# Nanobody variants against a *Campylobacter hyointestinalis* cache domain-containing protein

Target, a cache domain-containing protein from *Campylobacter hyointestinalis*: MQEWLENKKTSLKFISLLVSNFDHTKEQNTIQDILIRSQQIANFSSTYVGYENNTMLSSRLFQSPKDYAPTQRPWYINTVLQNGIYITKPYLDVGLKIQVISICQSIKRENELQGVICGVISFESIKK

Starting nanobody, 119 residues, numbered sequentially: EVQLVESGGGLVQPGGSLRLSCAASGRTFSIYKMGWFRQAPGQEREFVALIAWSSGITDYSDSAKGRFTISRDNAKNTVYLQMNSLKPEDTGVYFCAAKTNRDPNKYYWGQGTQVTVSS

This is the structural model for those sequences.
């Protein structure tokens, strides 16, 4: 279990660095592709990113509530306050109807915060 | 600005196949991914498959992997879902969805097409 979690954290750090190279106002297609591929390669249930301008991108077809603001969500705020990986408390994933956690990392470019990226992990994948 | 029309649903026996189509019209140049959701009676919509519009990268739910194939025809602005080895639990209304770069937090939805898998 601990080694498995460390592999997820390492994967998320690499994904954050890769995504940080792209402009989230102009290159959303490329960021989308990275989110999809990283979900598949790192075996997350989904990957998602919220940016400082409140743009939300996801590897899955995520339908956010009207006026959803990533920068006001606990997962974003707590990740920005952490120095490193933030792990959420278990929550019920709307689409999967099962308990999940998210692991989250800030996206920085030249020490400027751009957003927060997260990978979703189901308790079923944890048990294996 | 984008309109989606599903077709191809129907009644099929277990083990059978269906091919769903979703034709997009309007400002289709702004679409950057499309996909399929399904909804059984009394259930919430669940993700089935997606395709990234420019790159063609695909992804599937666990229940769809190995049985369903999403594809696109750029000339027709149409996305397809080939569904093989159908099971009764695949029964539901299948909705096409699209996400555009003009409204990054908004999805466009079709009206849905019914798929019924029953002996």
């Amino acid at each position: 279990m601990q080694e498995w979690l460390e592999n997820k954290k390492t994967s998320l750090k690499f994904i954050s660095l890769l995504v940080s190279n792209f402009d989230h106002t102009k290159e959303q297609n490329t960021i989308q592709d990275i989110l999809i591929r990283s979900q598949q390669i790192a075996n997350f249930s989904s990957t998602y990113v919220g940016y400082e301008n409140n743009t939300m991108l996801s590897s899955r077809l995520f339908q956010s509530p009207k006026d959803y603001a990533p920068t006001q969500r606990p997962w974003y705020i707590n990740t920005v306050l952490q120095n490193g990986i933030y792990i959420t408390k278990p929550y019920l994933d709307v689409g999967l109807k099962i308990q999940v956690i998210s692991i989250c990392q800030s996206i920085k470019r030249e020490n400027e915060l751009q957003g927060v990226i997260c990978g979703v992990i189901s308790f079923e994948s944890i048990k294996k | 600005e984008v309109q989606l029309v599903e077709s191809g649903g129907g009644l099929v026996q277990p083990g059978g196949s269906l091919r769903l189509s979703c034709a997009a019209s309007g400002r289709t140049f702004s679409i950057y991914k499309m996909g399929w959701f399904r909804q059984a009676p009394g259930q919430e919509r669940e993700f089935v498959a997606l395709i990234a519009w420019s790159s063609g990268i695909t992804d599937y739910s666990d229940s769809a992997k190995g049985r369903f194939t999403i594809s696109r025809d750029n000339a027709k602005n149409t996305v397809y879902l080939q569904m093989n080895s159908l099971k009764p639990e695949d029964t539901g209304v299948y909705f096409c969805a699209a996400k555009t770069n003009r409204d990054p937090n908004k999805y466009y939805w079709g009206q849905g097409t019914q798929v019924t898998v029953s002996s």

Every structure and effect described here is computed, not measured: plausible, but untested in the laboratory.

## 1. Ile57Arg with Asn105Tyr

The first parent is the starting nanobody, and this variant carries two mutations. Ile57, in CDR2, packs against target residues Asp33, Ile36 and Arg37. Asn105, in CDR3, makes only slight contact with target Asn54, Thr55, Met56, Ser64 and Tyr68. Arginine brings length and positive charge to the first position; tyrosine brings a large aromatic ring to the second.

The pair underperforms the parent in silico, so neither mutation is carried forward. The model gives no reliable placement for either new side chain, so no replacement contacts can be described. One plausible reason is that a charged arginine is a poor substitute for a greasy isoleucine beside target Ile36 and the like-charged Arg37. The share of each mutation in the result cannot be separated here.

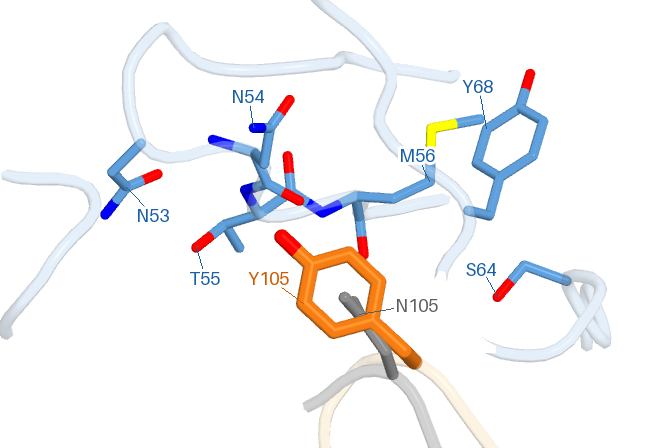
Asn105Tyr in close-up, with the old side chain gray, the new one orange and target residues, including Asn54, Thr55, Met56 and Tyr68, blue. Only one of the repeated predictions is pictured each time, with dashes for its possible hydrogen bonds; the discussion ignores those that don't recur across predictions.

## 2. Asp59Gly

Asp59 sits near the end of CDR2. In the parent, its side chain hydrogen-bonds to target Gln39 and Gln40, packs against Gln40 and forms a salt bridge with target Arg60. Glycine has no side chain with which to do any of this.

Predicted affinity decreases, and the parent keeps its aspartate. The modelled position of Gly59 is too uncertain to assign contacts. The likely reason is simple: the mutation removes the negative charge that pairs with Arg60, along with the polar group that serves the two glutamines.

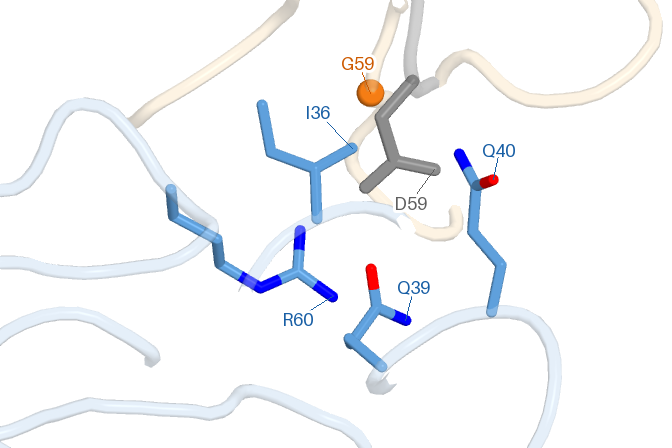
Asp59Gly in close-up, with target Gln39, Gln40 and Arg60.

## 3. Leu50Val with Tyr107Val

Both mutations put valine where a larger side chain stood. Leu50, in CDR2, packs against target Ile36, Arg60 and Leu61. Tyr107, in CDR3, packs against Leu61 and Phe62, and its side chain hydrogen-bonds to the backbone of Phe62.

This variant outperforms the parent in silico, and both valines are carried forward. Val50 now packs against Leu61 alone, while Val107 packs against target Gln63. Elsewhere, the backbone of binder Tyr32 gains a hydrogen bond to target Gln32, while binder Lys33 loses its hydrogen bonds to Gln32 and to the backbone of Arg60. On a simple count of contacts, this looks like a loss, so the contacts do not explain the gain. Smaller side chains may let the surfaces fit together more easily, but that is only an inference, and the pair does not show which valine matters more.

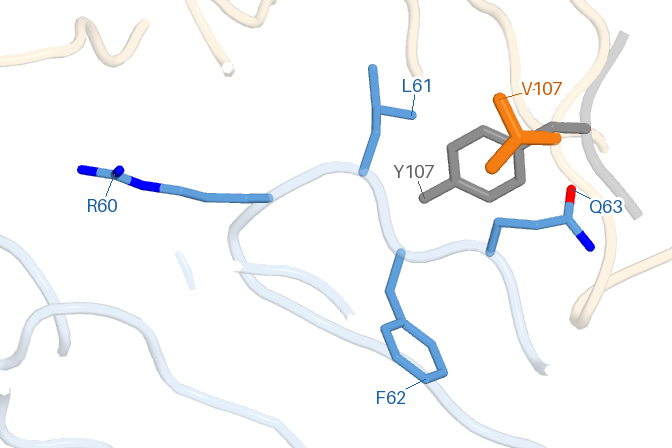
Tyr107Val in close-up, with target Arg60, Leu61, Phe62 and Gln63.

## 4. Asn101Arg

Asn101 lies in CDR3, at the edge of the interface, where it has no more than a glancing contact with target Gln28. Arginine is much longer and carries a positive charge.

The mutation is predicted to be advantageous, and Arg101 joins the two valines in the new parent. Its side chain now packs against Gln28, and binder Lys33 regains its hydrogen bond to the backbone of target Arg60. The added reach of arginine probably turns a marginal contact into a real one.

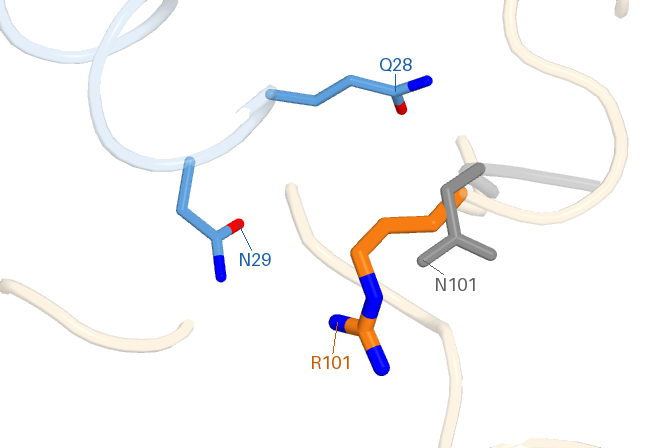
Asn101Arg in close-up, with target Gln28 and Asn29.

## 5. Asn105Tyr

This mutation formed part of the first variant and is now tested alone on the improved parent. Here Asn105 is better engaged than it was at the start: its side chain hydrogen-bonds to the backbone of target Asn54 and Met56, and it packs against Thr55.

Alone, too, the mutation underperforms in silico, and Asn105 stays. Tyr105 turns to a different patch, packing against target Lys66 and Asp67 and forming a backbone-to-backbone hydrogen bond with Ser64. Three neighbouring contacts disappear: the backbone hydrogen bond from binder Tyr60 to target Arg60, the packing of Arg101 on Gln28, and that of binder Pro104 on Thr55. The small, polar asparagine seems better suited to the exposed backbone at Asn54 and Met56 than a bulky ring that settles elsewhere.

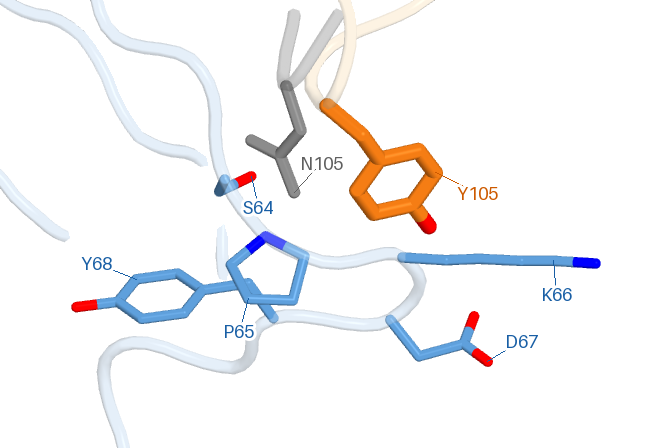
Asn105Tyr in close-up, with target Ser64, Lys66 and Asp67.

## 6. Tyr32Pro

Tyr32 is in CDR1. Its backbone hydrogen-bonds to target Gln32, and its ring packs against Gln32 and Leu57. Proline is smaller, rigid and not aromatic.

Predicted affinity falls, and the parent retains Tyr32. Pro32 keeps only faint contact with target Asn29 and Gln32. Two more distant interactions also vanish: the packing of Arg101 on Gln28 and the hydrogen bond from binder Trp109 to Gln63. The probable cause is the loss of the broad aromatic surface that covered this part of the target.

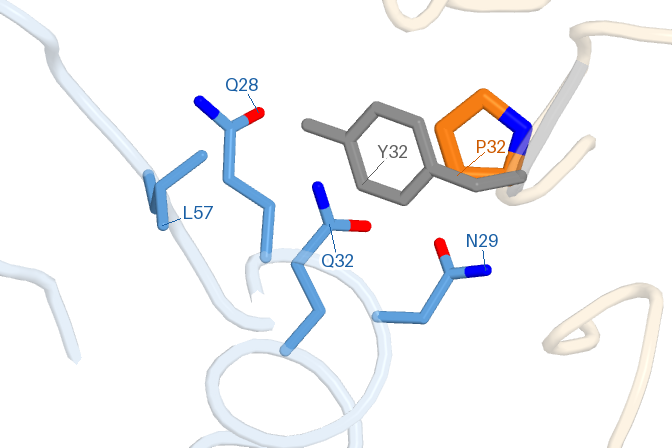
Tyr32Pro in close-up, with target Gln28, Asn29, Gln32 and Leu57.

## 7. Ile57Trp

Position 57 is tested again, this time on its own. Ile57 still packs against target Asp33, Ile36 and Arg37. Tryptophan keeps much of the greasy character but is far larger.

The variant is predicted to be severely damaging, and isoleucine remains. No dependable position emerges for Trp57, so its contacts are unknown. Since tryptophan is also largely nonpolar, size is the likelier problem: the space occupied by isoleucine may not admit a double ring.

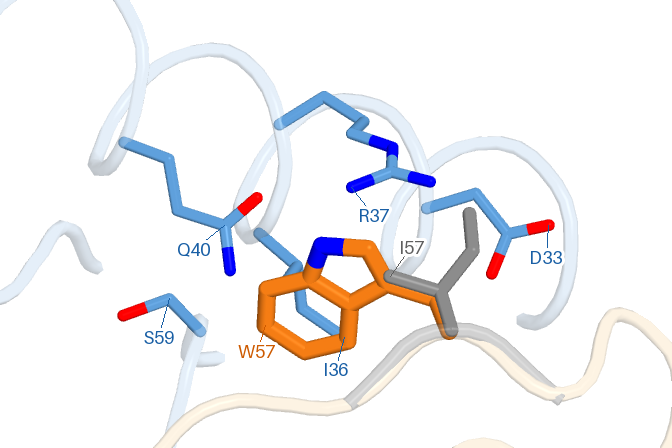
Ile57Trp in close-up, with target Asp33, Ile36 and Arg37.

## 8. Thr100Asp

Thr100 belongs to CDR3 but has no lasting contact with the target. The mutation exchanges a small neutral side chain for a small negatively charged one.

It is predicted to be tolerated, with essentially no change in affinity, and the parent goes on with threonine. Asp100 makes no steady contact with the target either. The only difference noted is that binder Asp59 now packs against target Gln40. A side chain that does not meet the target can plausibly change without much consequence.

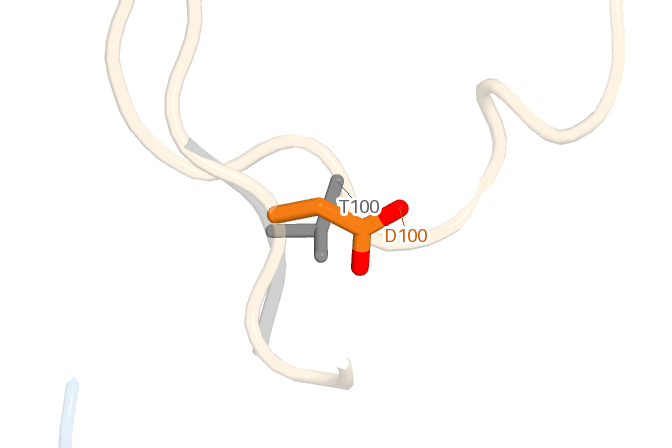
Thr100Asp in close-up, with no target residue close enough to be drawn.

## 9. Ile57Pro

Ile57 is in the same setting as before, against target Asp33, Ile36 and Arg37. Proline is nonpolar too, but it is more compact and restricts the backbone.

Predicted affinity drops steeply, and the mutation is not kept. The model cannot place Pro57 with confidence, which leaves its contacts open. Proline probably fills less of the space beside Ile36, and its rigidity may also disturb the CDR2 loop.

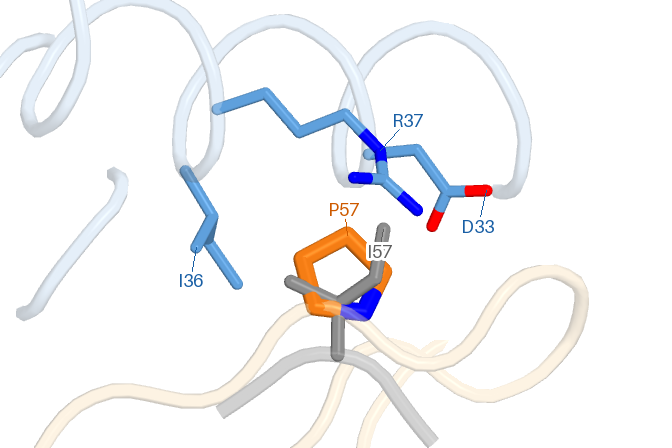
Ile57Pro in close-up, with target Asp33, Ile36 and Arg37.

## 10. Ile57Tyr

Here the same isoleucine, with the same three target neighbours, gives way to tyrosine, an aromatic side chain with a polar hydroxyl group.

This variant falls far behind the parent in silico, so Ile57 stays. Once more, the new side chain has no trustworthy placement. As with tryptophan, the bulk of the ring is a reasonable suspect, though the missing contacts leave that unproven.

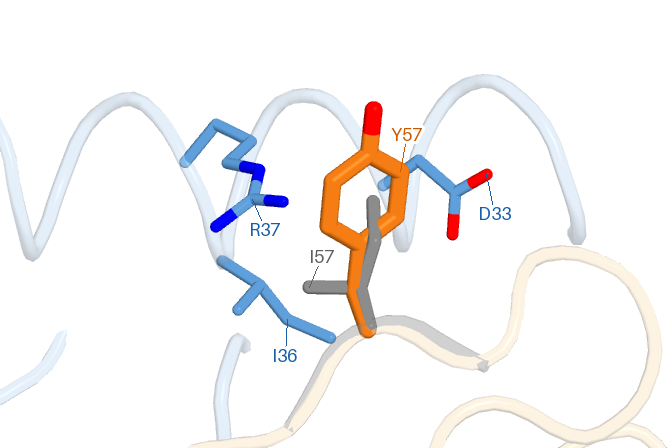
Ile57Tyr in close-up, with target Asp33, Ile36 and Arg37.

## 11. Ala97Tyr

Ala97 lies at the start of CDR3, and its small methyl group only just reaches target Leu61. Tyrosine puts a large ring in its place.

The mutation is predicted to be strongly damaging, and alanine is retained. Where Tyr97 would sit is unclear from the model. The likely explanation is crowding, as there may be little spare room between this part of the binder and Leu61.

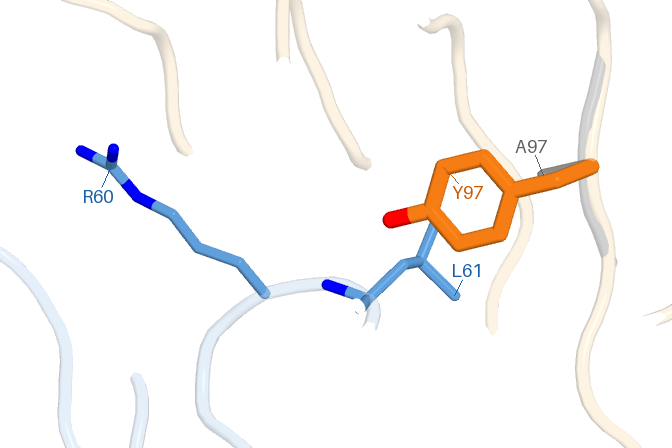
Ala97Tyr in close-up, with target Arg60 and Leu61.

## 12. Gly35Trp with Ala52Leu

Two small residues are enlarged together. Gly35, in CDR1, lies close to target Leu61 with only slight contact. Ala52, in CDR2, has similarly light contact with target Gln32, Asp33 and Ile36.

Predicted affinity decreases greatly, and neither mutation goes forward. Neither Trp35 nor Leu52 receives a confident position. Added bulk at a closely fitted surface is the natural suspect, but the pair cannot show whether one mutation or both are responsible.

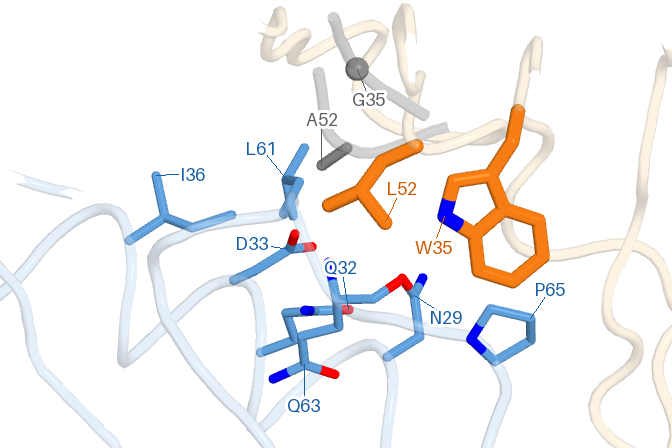
Ala52Leu and Gly35Trp in close-up, with target Gln32, Asp33, Ile36 and Leu61.

## 13. Lys33Val

Lys33, in CDR1, packs against target Gln32 and Leu61, while its side chain hydrogen-bonds to the backbone of Ser58 and Arg60. Valine is shorter, uncharged and unable to form those side-chain hydrogen bonds.

Predicted affinity increases, and Val33 is carried into the new parent. It still packs against Gln32 and Leu61. Around it, Tyr32 gives up its backbone hydrogen bond to Gln32 but now packs against target Gln28 and Asn29, and the side chain of binder Lys99 gains a hydrogen bond to the backbone of Met56. A nonpolar side chain probably suits Leu61 better than a charged one, enough in the model to outweigh the lost hydrogen bonds.

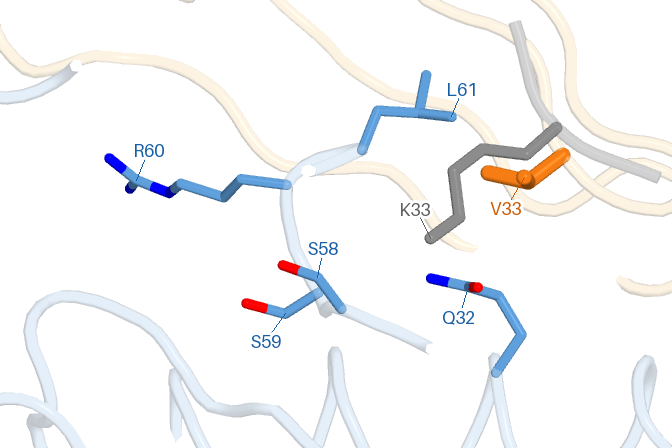
Lys33Val in close-up, with target Gln32, Ser58, Arg60 and Leu61.

## 14. Val33Leu

The new valine, packed against target Gln32 and Leu61, is exchanged for leucine, which is equally greasy but slightly larger.

The variant underperforms by a wide margin in silico, and Val33 remains. Leu33 packs against the same two target residues, but neighbouring Tyr32 loses its packing on Gln28 and Asn29. Those lost contacts may contribute, yet they hardly account for so large a predicted drop. Nonpolar character alone is evidently not enough here in the model; size appears to matter as well.

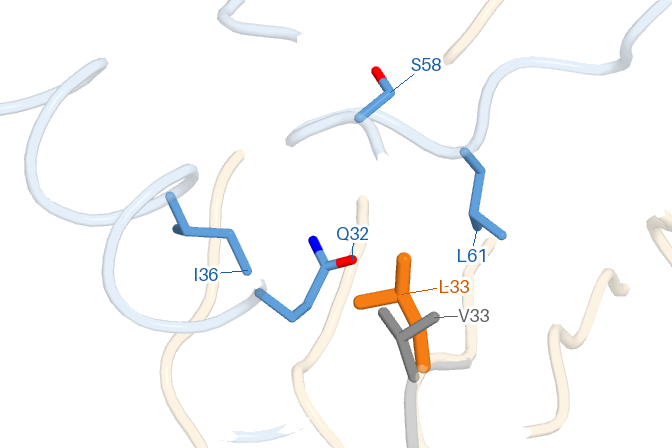
Val33Leu in close-up, with target Gln32, Ile36, Ser58 and Leu61.

## 15. Ile57Ser with Arg101Tyr

Ile57 packs against target Asp33, Ile36 and Arg37, and Arg101 packs against Gln28. This variant replaces the first with a small polar residue and the second with an aromatic one.

Predicted affinity falls, and the parent is unchanged. Ser57 hydrogen-bonds to Asp33 and still packs against Arg37, but it no longer packs against Ile36. Tyr101 keeps the contact with Gln28, and Val50 now packs against Ile36. The lost greasy contact at position 57 is a likely contributor, although the second mutation prevents a firm assignment.

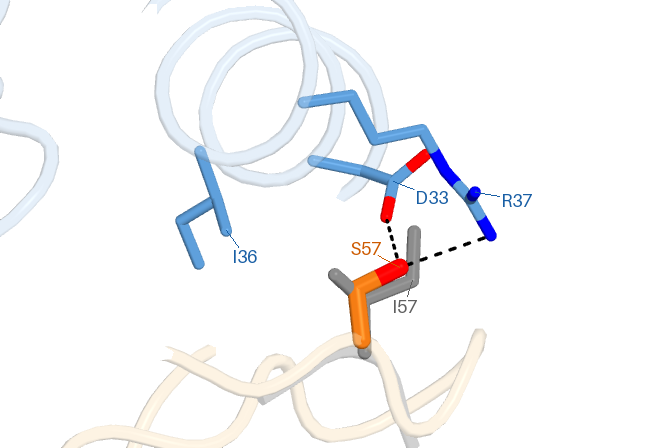
Ile57Ser in close-up, with target Asp33, Ile36 and Arg37.

## The best design

The best design is the last parent, which carries Lys33Val, Leu50Val, Asn101Arg and Tyr107Val. It is predicted to outperform the starting nanobody by a large margin, with moderate confidence in its modelled interface.

Final nanobody: EVQLVESGGGLVQPGGSLRLSCAASGRTFSIYVMGWFRQAPGQEREFVAVIAWSSGITDYSDSAKGRFTISRDNAKNTVYLQMNSLKPEDTGVYFCAAKTRRDPNKVYWGQGTQVTVSS

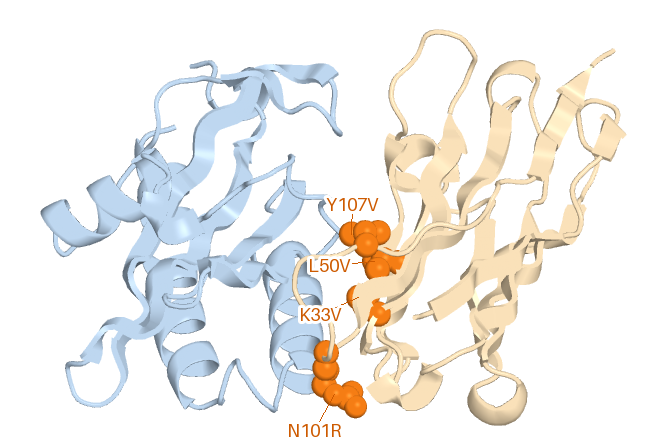
The whole final complex, with the target pale blue, the binder pale orange and the side chains that differ from the start shown as orange spheres.

## What this target wants from a binder

The predictions favor a compact, greasy center with polar contacts around it. Position 57 is the clearest case: isoleucine fits against target Asp33, Ile36 and Arg37, and all five replacements lose. Tryptophan, tyrosine and proline fail badly on their own; arginine and serine also do worse, though each was tested alongside another mutation. A medium-sized, branched, nonpolar side chain is the safest choice there.

Near target Leu61, small changes in size matter. Valine at position 33 is favored over both lysine and the slightly larger leucine. Valines at 50 and 107 are favored as a pair, with their separate effects unknown. Alanine should stay at 97, where tyrosine is predicted to be very damaging. Glycine at 35 and alanine at 52 are best left small too, though they were enlarged only together.

Around this center, specific polar groups appear valuable. Position 59 wants the negative charge of aspartate, facing target Arg60, Gln39 and Gln40. Position 105 wants asparagine, whose side chain reaches the backbone of Asn54 and Met56; tyrosine there does worse even alone. Position 32 favors the aromatic surface of tyrosine over proline, near Gln28, Asn29, Gln32 and Leu57. At 101, a long arginine improves on asparagine by packing against Gln28, while tyrosine remains unresolved because it was tested only with a change at 57.

Position 100, away from the target, appears free to vary. The main things to avoid are bulky side chains in the tight center, loss of the charge at 59, and the assumption that more contacts always mean stronger predicted binding: two of the favored variants gave up hydrogen bonds.